# Reshaping a minibinder against RaiA

A lone tyrosine sits among arginines on a helical face of ribosome-associated translation inhibitor RaiA, from a Gemmatimonadota bacterium. That face is the target for an 83-residue helical minibinder.

Target sequence: MKVEIVARHCELDDALREKAESIVDRWPRYDSSASHARLAFDVQGSSHTVDAQVWRDRHEPVAAKGEGGDFRAALDEVDERIRRILRKDKQKRSKHQTEPADFPG

Starting binder: MSEEERREALARAAFNRAKRDLRYLVELARRARSKEEKVFYRNLASDTKDAFTNYQDEIGFSYDDAYDYLDEIFEGLKEVVRQ

Backbone model:
Amino acid sequence: MKVEIVARHCELDDALREKAESIVDRWPRYDSSASHARLAFDVQGSSHTVDAQVWRDRHEPVAAKGEGGDFRAALDEVDERIRRILRKDKQKRSKHQTEPADFPG
Amino acid sequence: MSEEERREALARAAFNRAKRDLRYLVELARRARSKEEKVFYRNLASDTKDAFTNYQDEIGFSYDDAYDYLDEIFEGLKEVVRQ
């Protein structure tokens, strides 16, 4: 899965970038149509945020925001929210639209 | 023992270890005297969750329910750090 990382008002060390890439690489397990993600990291005062946008083949993009006292916390929160959206959306499609059978991850 | 049975046993053992480790890190975070120590244990818990996920990928056996369970434990840890 492709990932674009943007940093605003901050610099990201290699460890945080590697963690973000690892997290994004797990998202297709929940929805195999996920193909590209953009993570925007920002900090204002002590509030750290990560905005995630996930593009999917033949489906609307999903988005979520995570926030915390540091980027690790914000990144973990956005990961949980994206995974929840992807699971919920896939479950709805499975009940209402059993076509096409998508490629499992 | 079949290869699939072996992979499943390894994944189950790894999952049980991850659960135990996360619960212990929650306890350490609760007892920590400073927010910095609590954050340290939270970060270790995040790394533990990631290592388990990567291990499942490596062996080719995944428990979908495992992520939800570990996330639930991790939510308790975020609450401890917030306090």

Every structure and binding effect here is computed, and none has been checked by experiment. Each design makes one or two replacements in the baseline, the best binder so far, and is compared with it.

## D68E

What happens when Asp68, in the binder's third helix, lengthens to glutamate?

Prediction: The score is essentially unchanged, so Asp68 stays. The aspartate forms a salt bridge, a pairing of opposite charges, with target Arg87. Glutamate carries the same charge but here simply rests against that arginine.

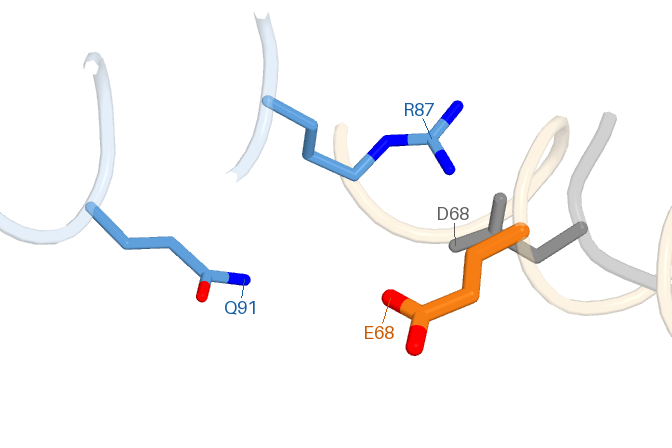
D68E beside target Arg87 and Gln91, with the old side chain in gray, the new one in orange and target residues in blue. Only one of the repeated predictions is pictured each time, with dashes for its possible hydrogen bonds; the text counts only contacts that most of the models share.

## T53D

How does an acid fare in place of Thr53, in the binder's second helix?

Prediction: The design is level with the baseline and is set aside. Threonine lies against target Arg26 and makes a backbone hydrogen bond with target Arg29. Aspartate forms salt bridges with both, but the pose shifts, and the added charge pairs bring no net benefit.

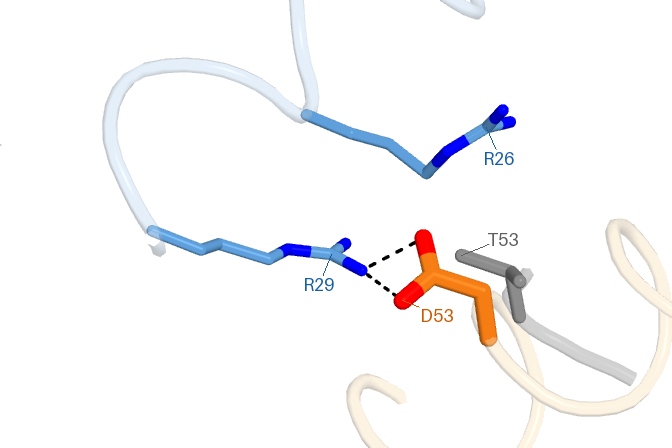
T53D with target Arg26 and Arg29.

## N54K

What does lysine do at neighboring binder Asn54?

Prediction: Modeled affinity holds steady, and Asn54 remains. Neither side chain keeps a consistent contact with RaiA, which may explain the indifference.

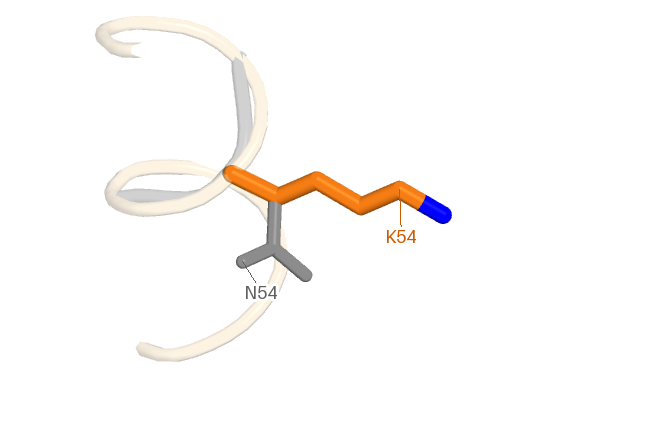
N54K, with the old binder laid onto the new pose and no target residue near enough to draw.

## D47G and K78Y

What if the binder takes glycine at Asp47 in helix 2 and tyrosine at Lys78 in helix 3?

Prediction: A large predicted loss rules out the pair. In the baseline, Asp47 pairs with target Arg72 and Lys78 with target Glu80. With both charges gone, the binder cannot be placed reliably. Glycine may also loosen its helix, and the two effects cannot be separated.

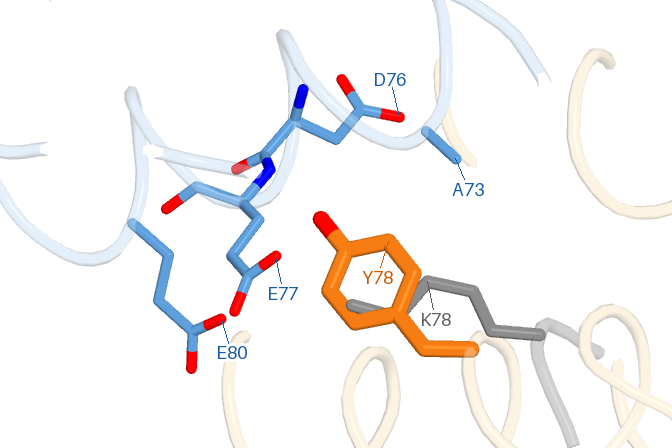
K78Y with target Ala73, Asp76, Glu77 and Glu80.

## T53A

How does trimming binder Thr53 to alanine play out?

Prediction: Predicted affinity is higher, and T53A joins the baseline. Alanine preserves the packing against target Arg26 and the backbone hydrogen bond with target Arg29, while binder Tyr67 gains contact with target Arg83. Alanine generally suits a helix better than branched threonine does, which could contribute in this setting.

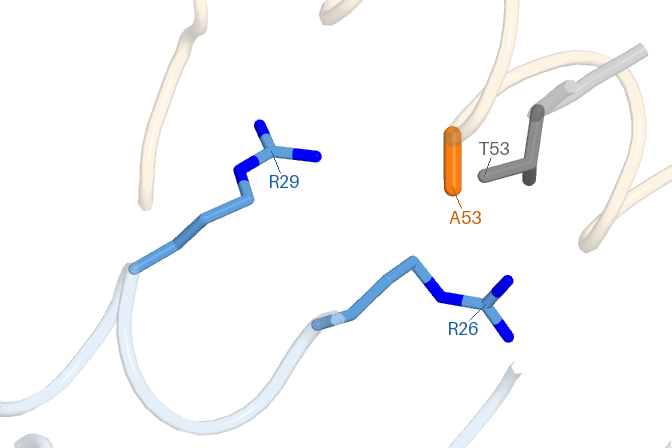
T53A with target Arg26 and Arg29.

## D21R

What follows a charge reversal at Asp21, in the binder's first helix?

Prediction: The score hardly moves, so the baseline stands. Neither aspartate nor arginine engages the target steadily, suggesting that this charge matters little to the interface.

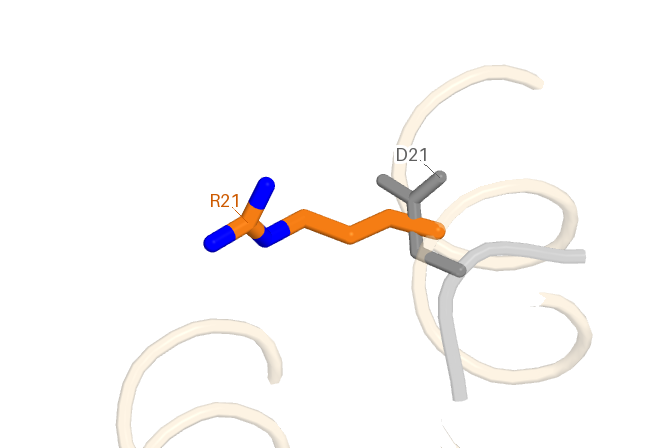
D21R, with no target residue close enough to show.

## N16R and A53D

What comes of combining arginine at binder Asn16, in helix 1, with aspartate at Ala53?

Prediction: The pair is inferior by the score and is dropped. Asp53 adds a salt bridge with target Arg26, while Arg16 lacks the asparagine's faint contact with target Pro104. Binder Tyr67 and Asp71 pick up target Tyr30 and Arg87, respectively, but binder Phe15, Tyr63 and Ala66 all lose target Phe103. That lost nonpolar packing may outweigh the additions, though neither replacement can be blamed alone.

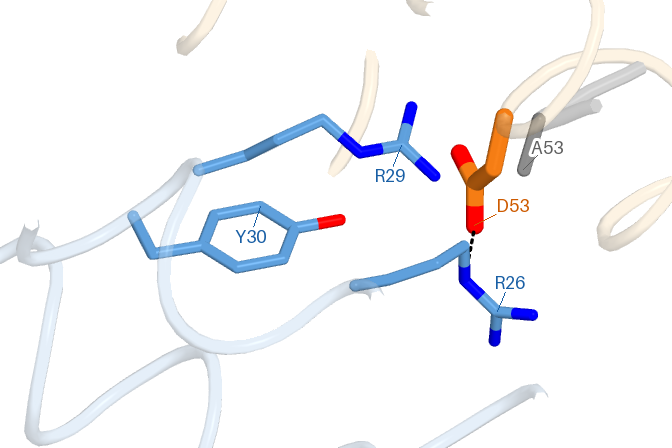
A53D with target Arg26, Arg29 and Tyr30.

## F74M

How does flexible methionine compare with Phe74 in the binder's third helix?

Prediction: The two score about equally, and Phe74 is retained. Its ring leans on target Asp76, whereas methionine finds no lasting partner. The backbone hydrogen bond between binder Ala53 and target Arg29 also disappears, so neither contact seems essential.

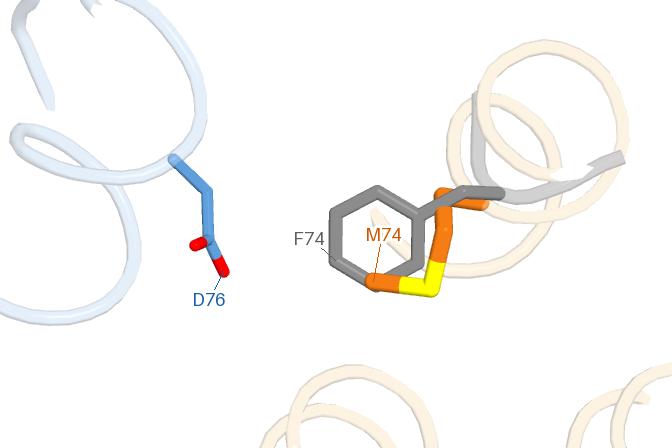
F74M with target Asp76.

## N16Y

What is the effect of tyrosine at binder Asn16?

Prediction: Expected affinity is similar, leaving the baseline as it is. Asparagine only grazes target Pro104, and tyrosine makes no stable contact. Elsewhere, binder Asn54 gains a hydrogen bond to target Ser22, while binder Asp71 stops packing against target Glu80.

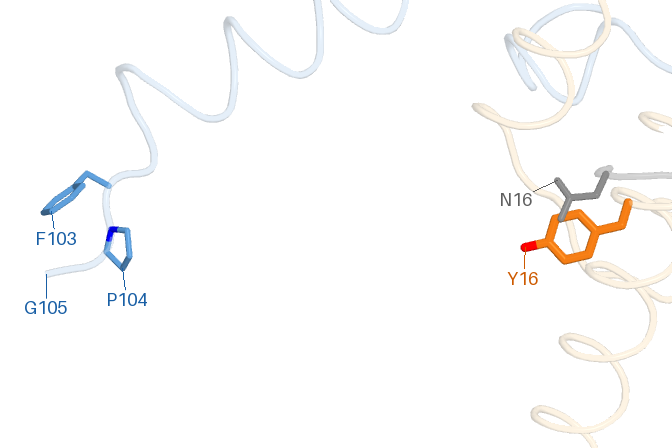
N16Y with target Phe103, Pro104 and Gly105.

## D50E

What happens when Asp50, in the binder's second helix, grows by one carbon?

Prediction: Predicted affinity is lower, so Asp50 stays. Aspartate bridges target Lys19 and Arg26, and glutamate trades both for a hydrogen bond to target Ser22. Binder Ala53 also loses its backbone bond with target Arg29, and binder Asp71 its packing against target Glu80. The shorter acid apparently holds its charge where both positive partners can reach it.

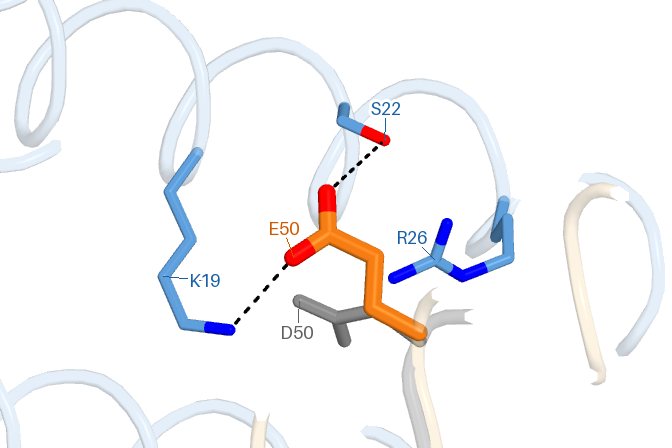
D50E with target Lys19, Ser22 and Arg26.

## R42D

How does the binder respond to aspartate in place of Arg42 in helix 2?

Prediction: This design is far inferior by the score and is discarded. Arginine forms a salt bridge with target Asp70 and lies against target Ala73. The replacement leaves no dependable binding pose, plausibly because it turns attraction to Asp70 into repulsion.

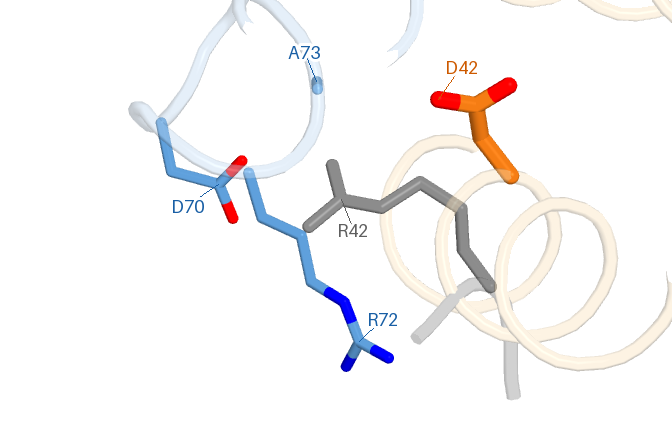
R42D with target Asp70, Arg72 and Ala73.

## E27R and A45G

What if binder Glu27 in helix 1 becomes arginine and Ala45 in helix 2 becomes glycine?

Prediction: The result is a predicted gain, and both replacements are carried forward. Neither position has a steady target contact before or after, and binder Ala53 loses its backbone bond with target Arg29. The contacts do not explain the improvement, and the credit belongs to the pair.

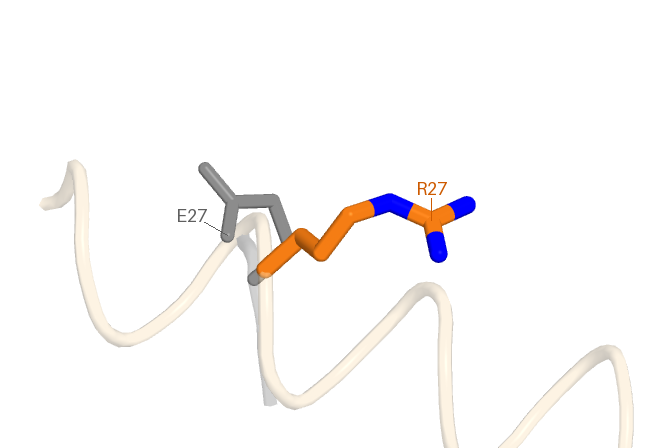
E27R, with no target residue within drawing distance.

## V39R and N54D

How do arginine at Val39 and aspartate at Asn54 fare together in the binder's second helix?

Prediction: Computed affinity is much lower, and neither is kept. Val39 only brushes target Asp70, as Asn54 does target Ser22 and Arg26. The new charges look complementary to those neighbors, yet no trustworthy pose emerges. Such light original contacts leave the cause unclear.

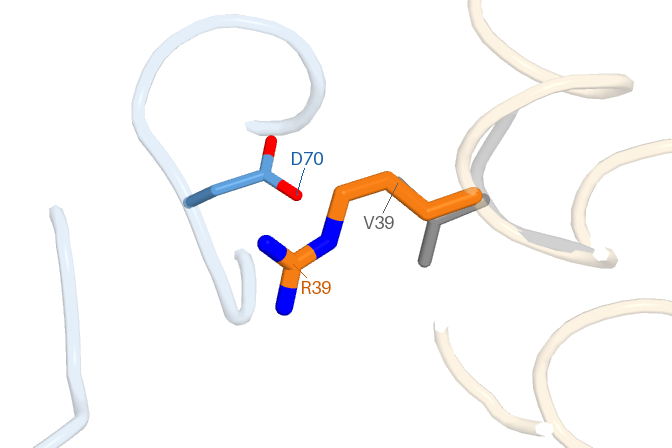
V39R near target Asp70, with the variant laid onto the earlier design's pose.

## D64K

What does lysine do at Asp64, in the binder loop before helix 3?

Prediction: There is a large predicted loss, so Asp64 remains. Aspartate has only a glancing contact with target Tyr30, and lysine has no regular partner. Farther away, binder Ser46 loses its hydrogen bond to target Arg72, and binder Lys78 its salt bridge with target Glu80. A positive charge near this arginine-rich face may disturb how the whole binder sits.

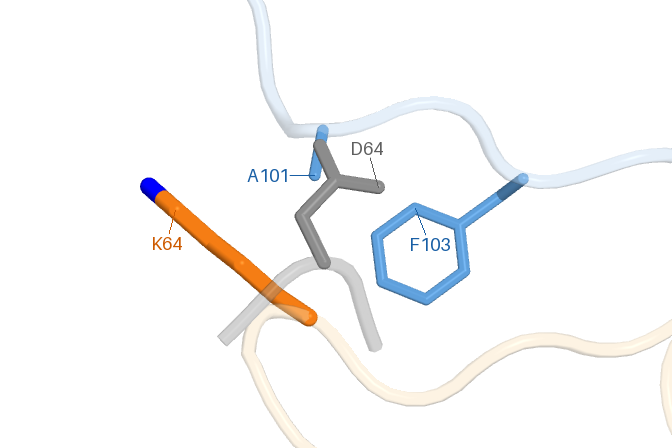
D64K with target Ala101 and Phe103.

## S62D

What about aspartate at Ser62, in the same binder loop?

Prediction: By the score it is inferior, and Ser62 stays. A marginal contact with target Arg29 becomes a salt bridge, but binder Asp68 loses its hydrogen bond to target Tyr30. The exchange may cost more than it returns, since exposed salt bridges compete with water.

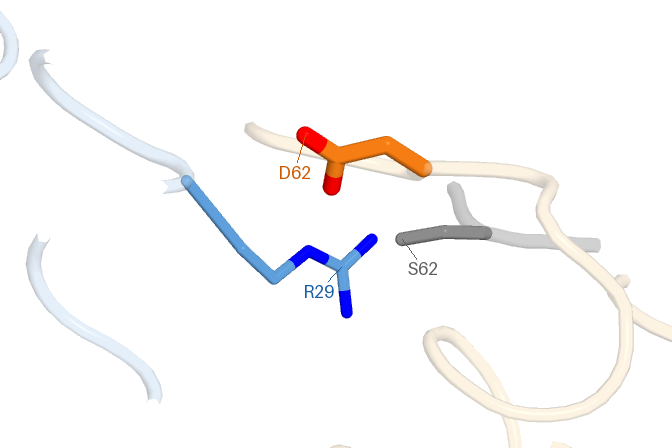
S62D with target Arg29.

## D68E on the current baseline

How does glutamate at binder position 68 behave alongside T53A, E27R and A45G?

Prediction: It is superior by the score and enters the baseline. By now Asp68 packs against and hydrogen bonds to target Tyr30, and it bridges target Arg83 and Arg87. Glutamate keeps all of this and adds packing against Arg87. The same replacement is neutral in the starting binder, so its extra reach seems useful only in these changed surroundings.

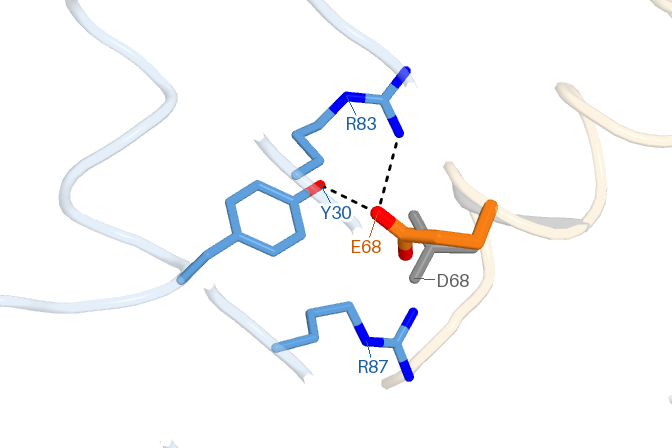
D68E with target Tyr30, Arg83 and Arg87, the old binder laid onto the new pose.

## E8K

What results from switching Glu8, in the binder's first helix, to lysine?

Prediction: The switch brings a predicted loss and is not adopted. Glutamate has no persistent target contact, while lysine reaches target Asp102 and forms a salt bridge. Meanwhile, binder Tyr67 loses its hydrogen bond to target Arg26, suggesting that a peripheral contact comes at the expense of a central one.

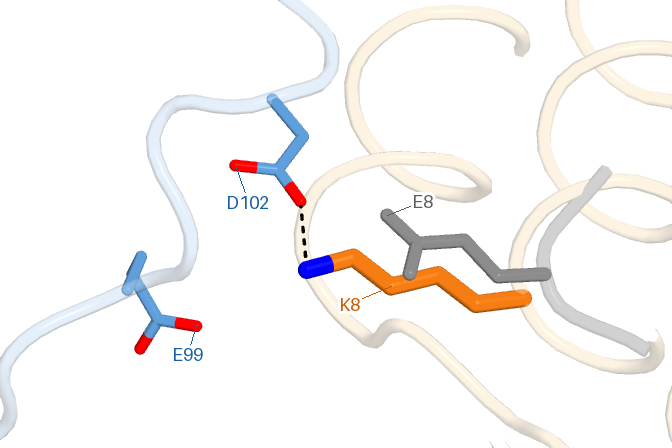
E8K with target Glu99 and Asp102.

## A53T

What happens if binder Ala53 returns to threonine?

Prediction: Predicted affinity is about the same, and Ala53 stays. Both residues rest against target Arg26, and threonine adds a hydrogen bond to target Arg29. Alanine's earlier advantage therefore appears to depend on the rest of the binder.

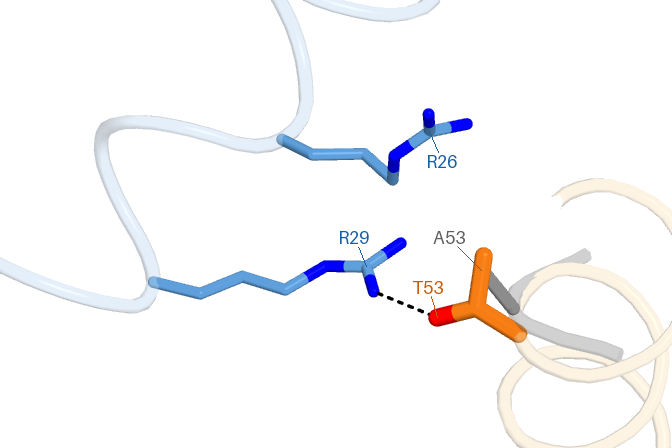
A53T with target Arg26 and Arg29.

## E27R, A45G, T53A and D68E together

The best design overall carries these four replacements. It is far superior to the starting binder by the score, and its interface is predicted with confidence.

Final binder: MSEEERREALARAAFNRAKRDLRYLVRLARRARSKEEKVFYRNLGSDTKDAFANYQDEIGFSYDDAYEYLDEIFEGLKEVVRQ

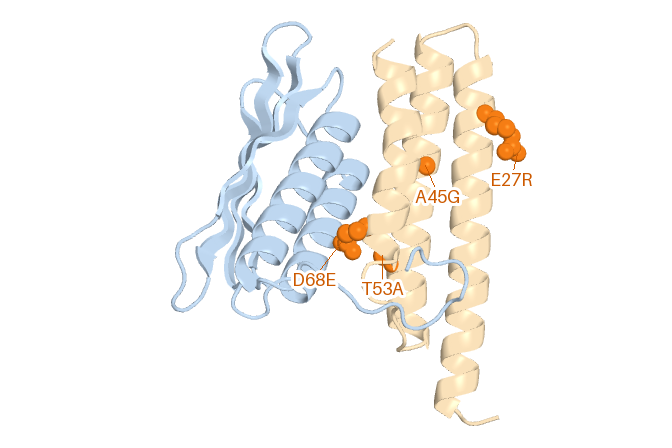
The final complex, with the target in pale blue, the binder in pale orange and side chains that differ from the start as orange spheres.

## What RaiA wants from a binder

The predictions favor a second helix whose charges complement the target's. Binder Arg42 supplies a positive charge for target Asp70, while binder Asp47 and Asp57 meet target Arg72 and Arg29. At binder position 50, short aspartate is preferred for bridging target Lys19 and Arg26. Polar binder Ser46 hydrogen bonds to target Lys19 and Asp76, and a small neutral residue at binder position 53 is enough to pack against target Arg26.

On the third helix, the favored arrangement places binder Glu68 among target Tyr30, Arg83 and Arg87, binder Tyr67 between target Arg26 and Arg83, and binder Lys78 opposite target Glu80. Binder Phe15, Tyr63 and Ala66 provide a nonpolar surface for target Phe103.

The predictions argue against reversing the charge at binder positions 42 or 64, and against the pairs D47G with K78Y and V39R with N54D. They also discourage adding salt bridges at the cost of existing packing or hydrogen bonds. Even on this highly charged target, a new charge pair has to be judged by what happens across the whole interface.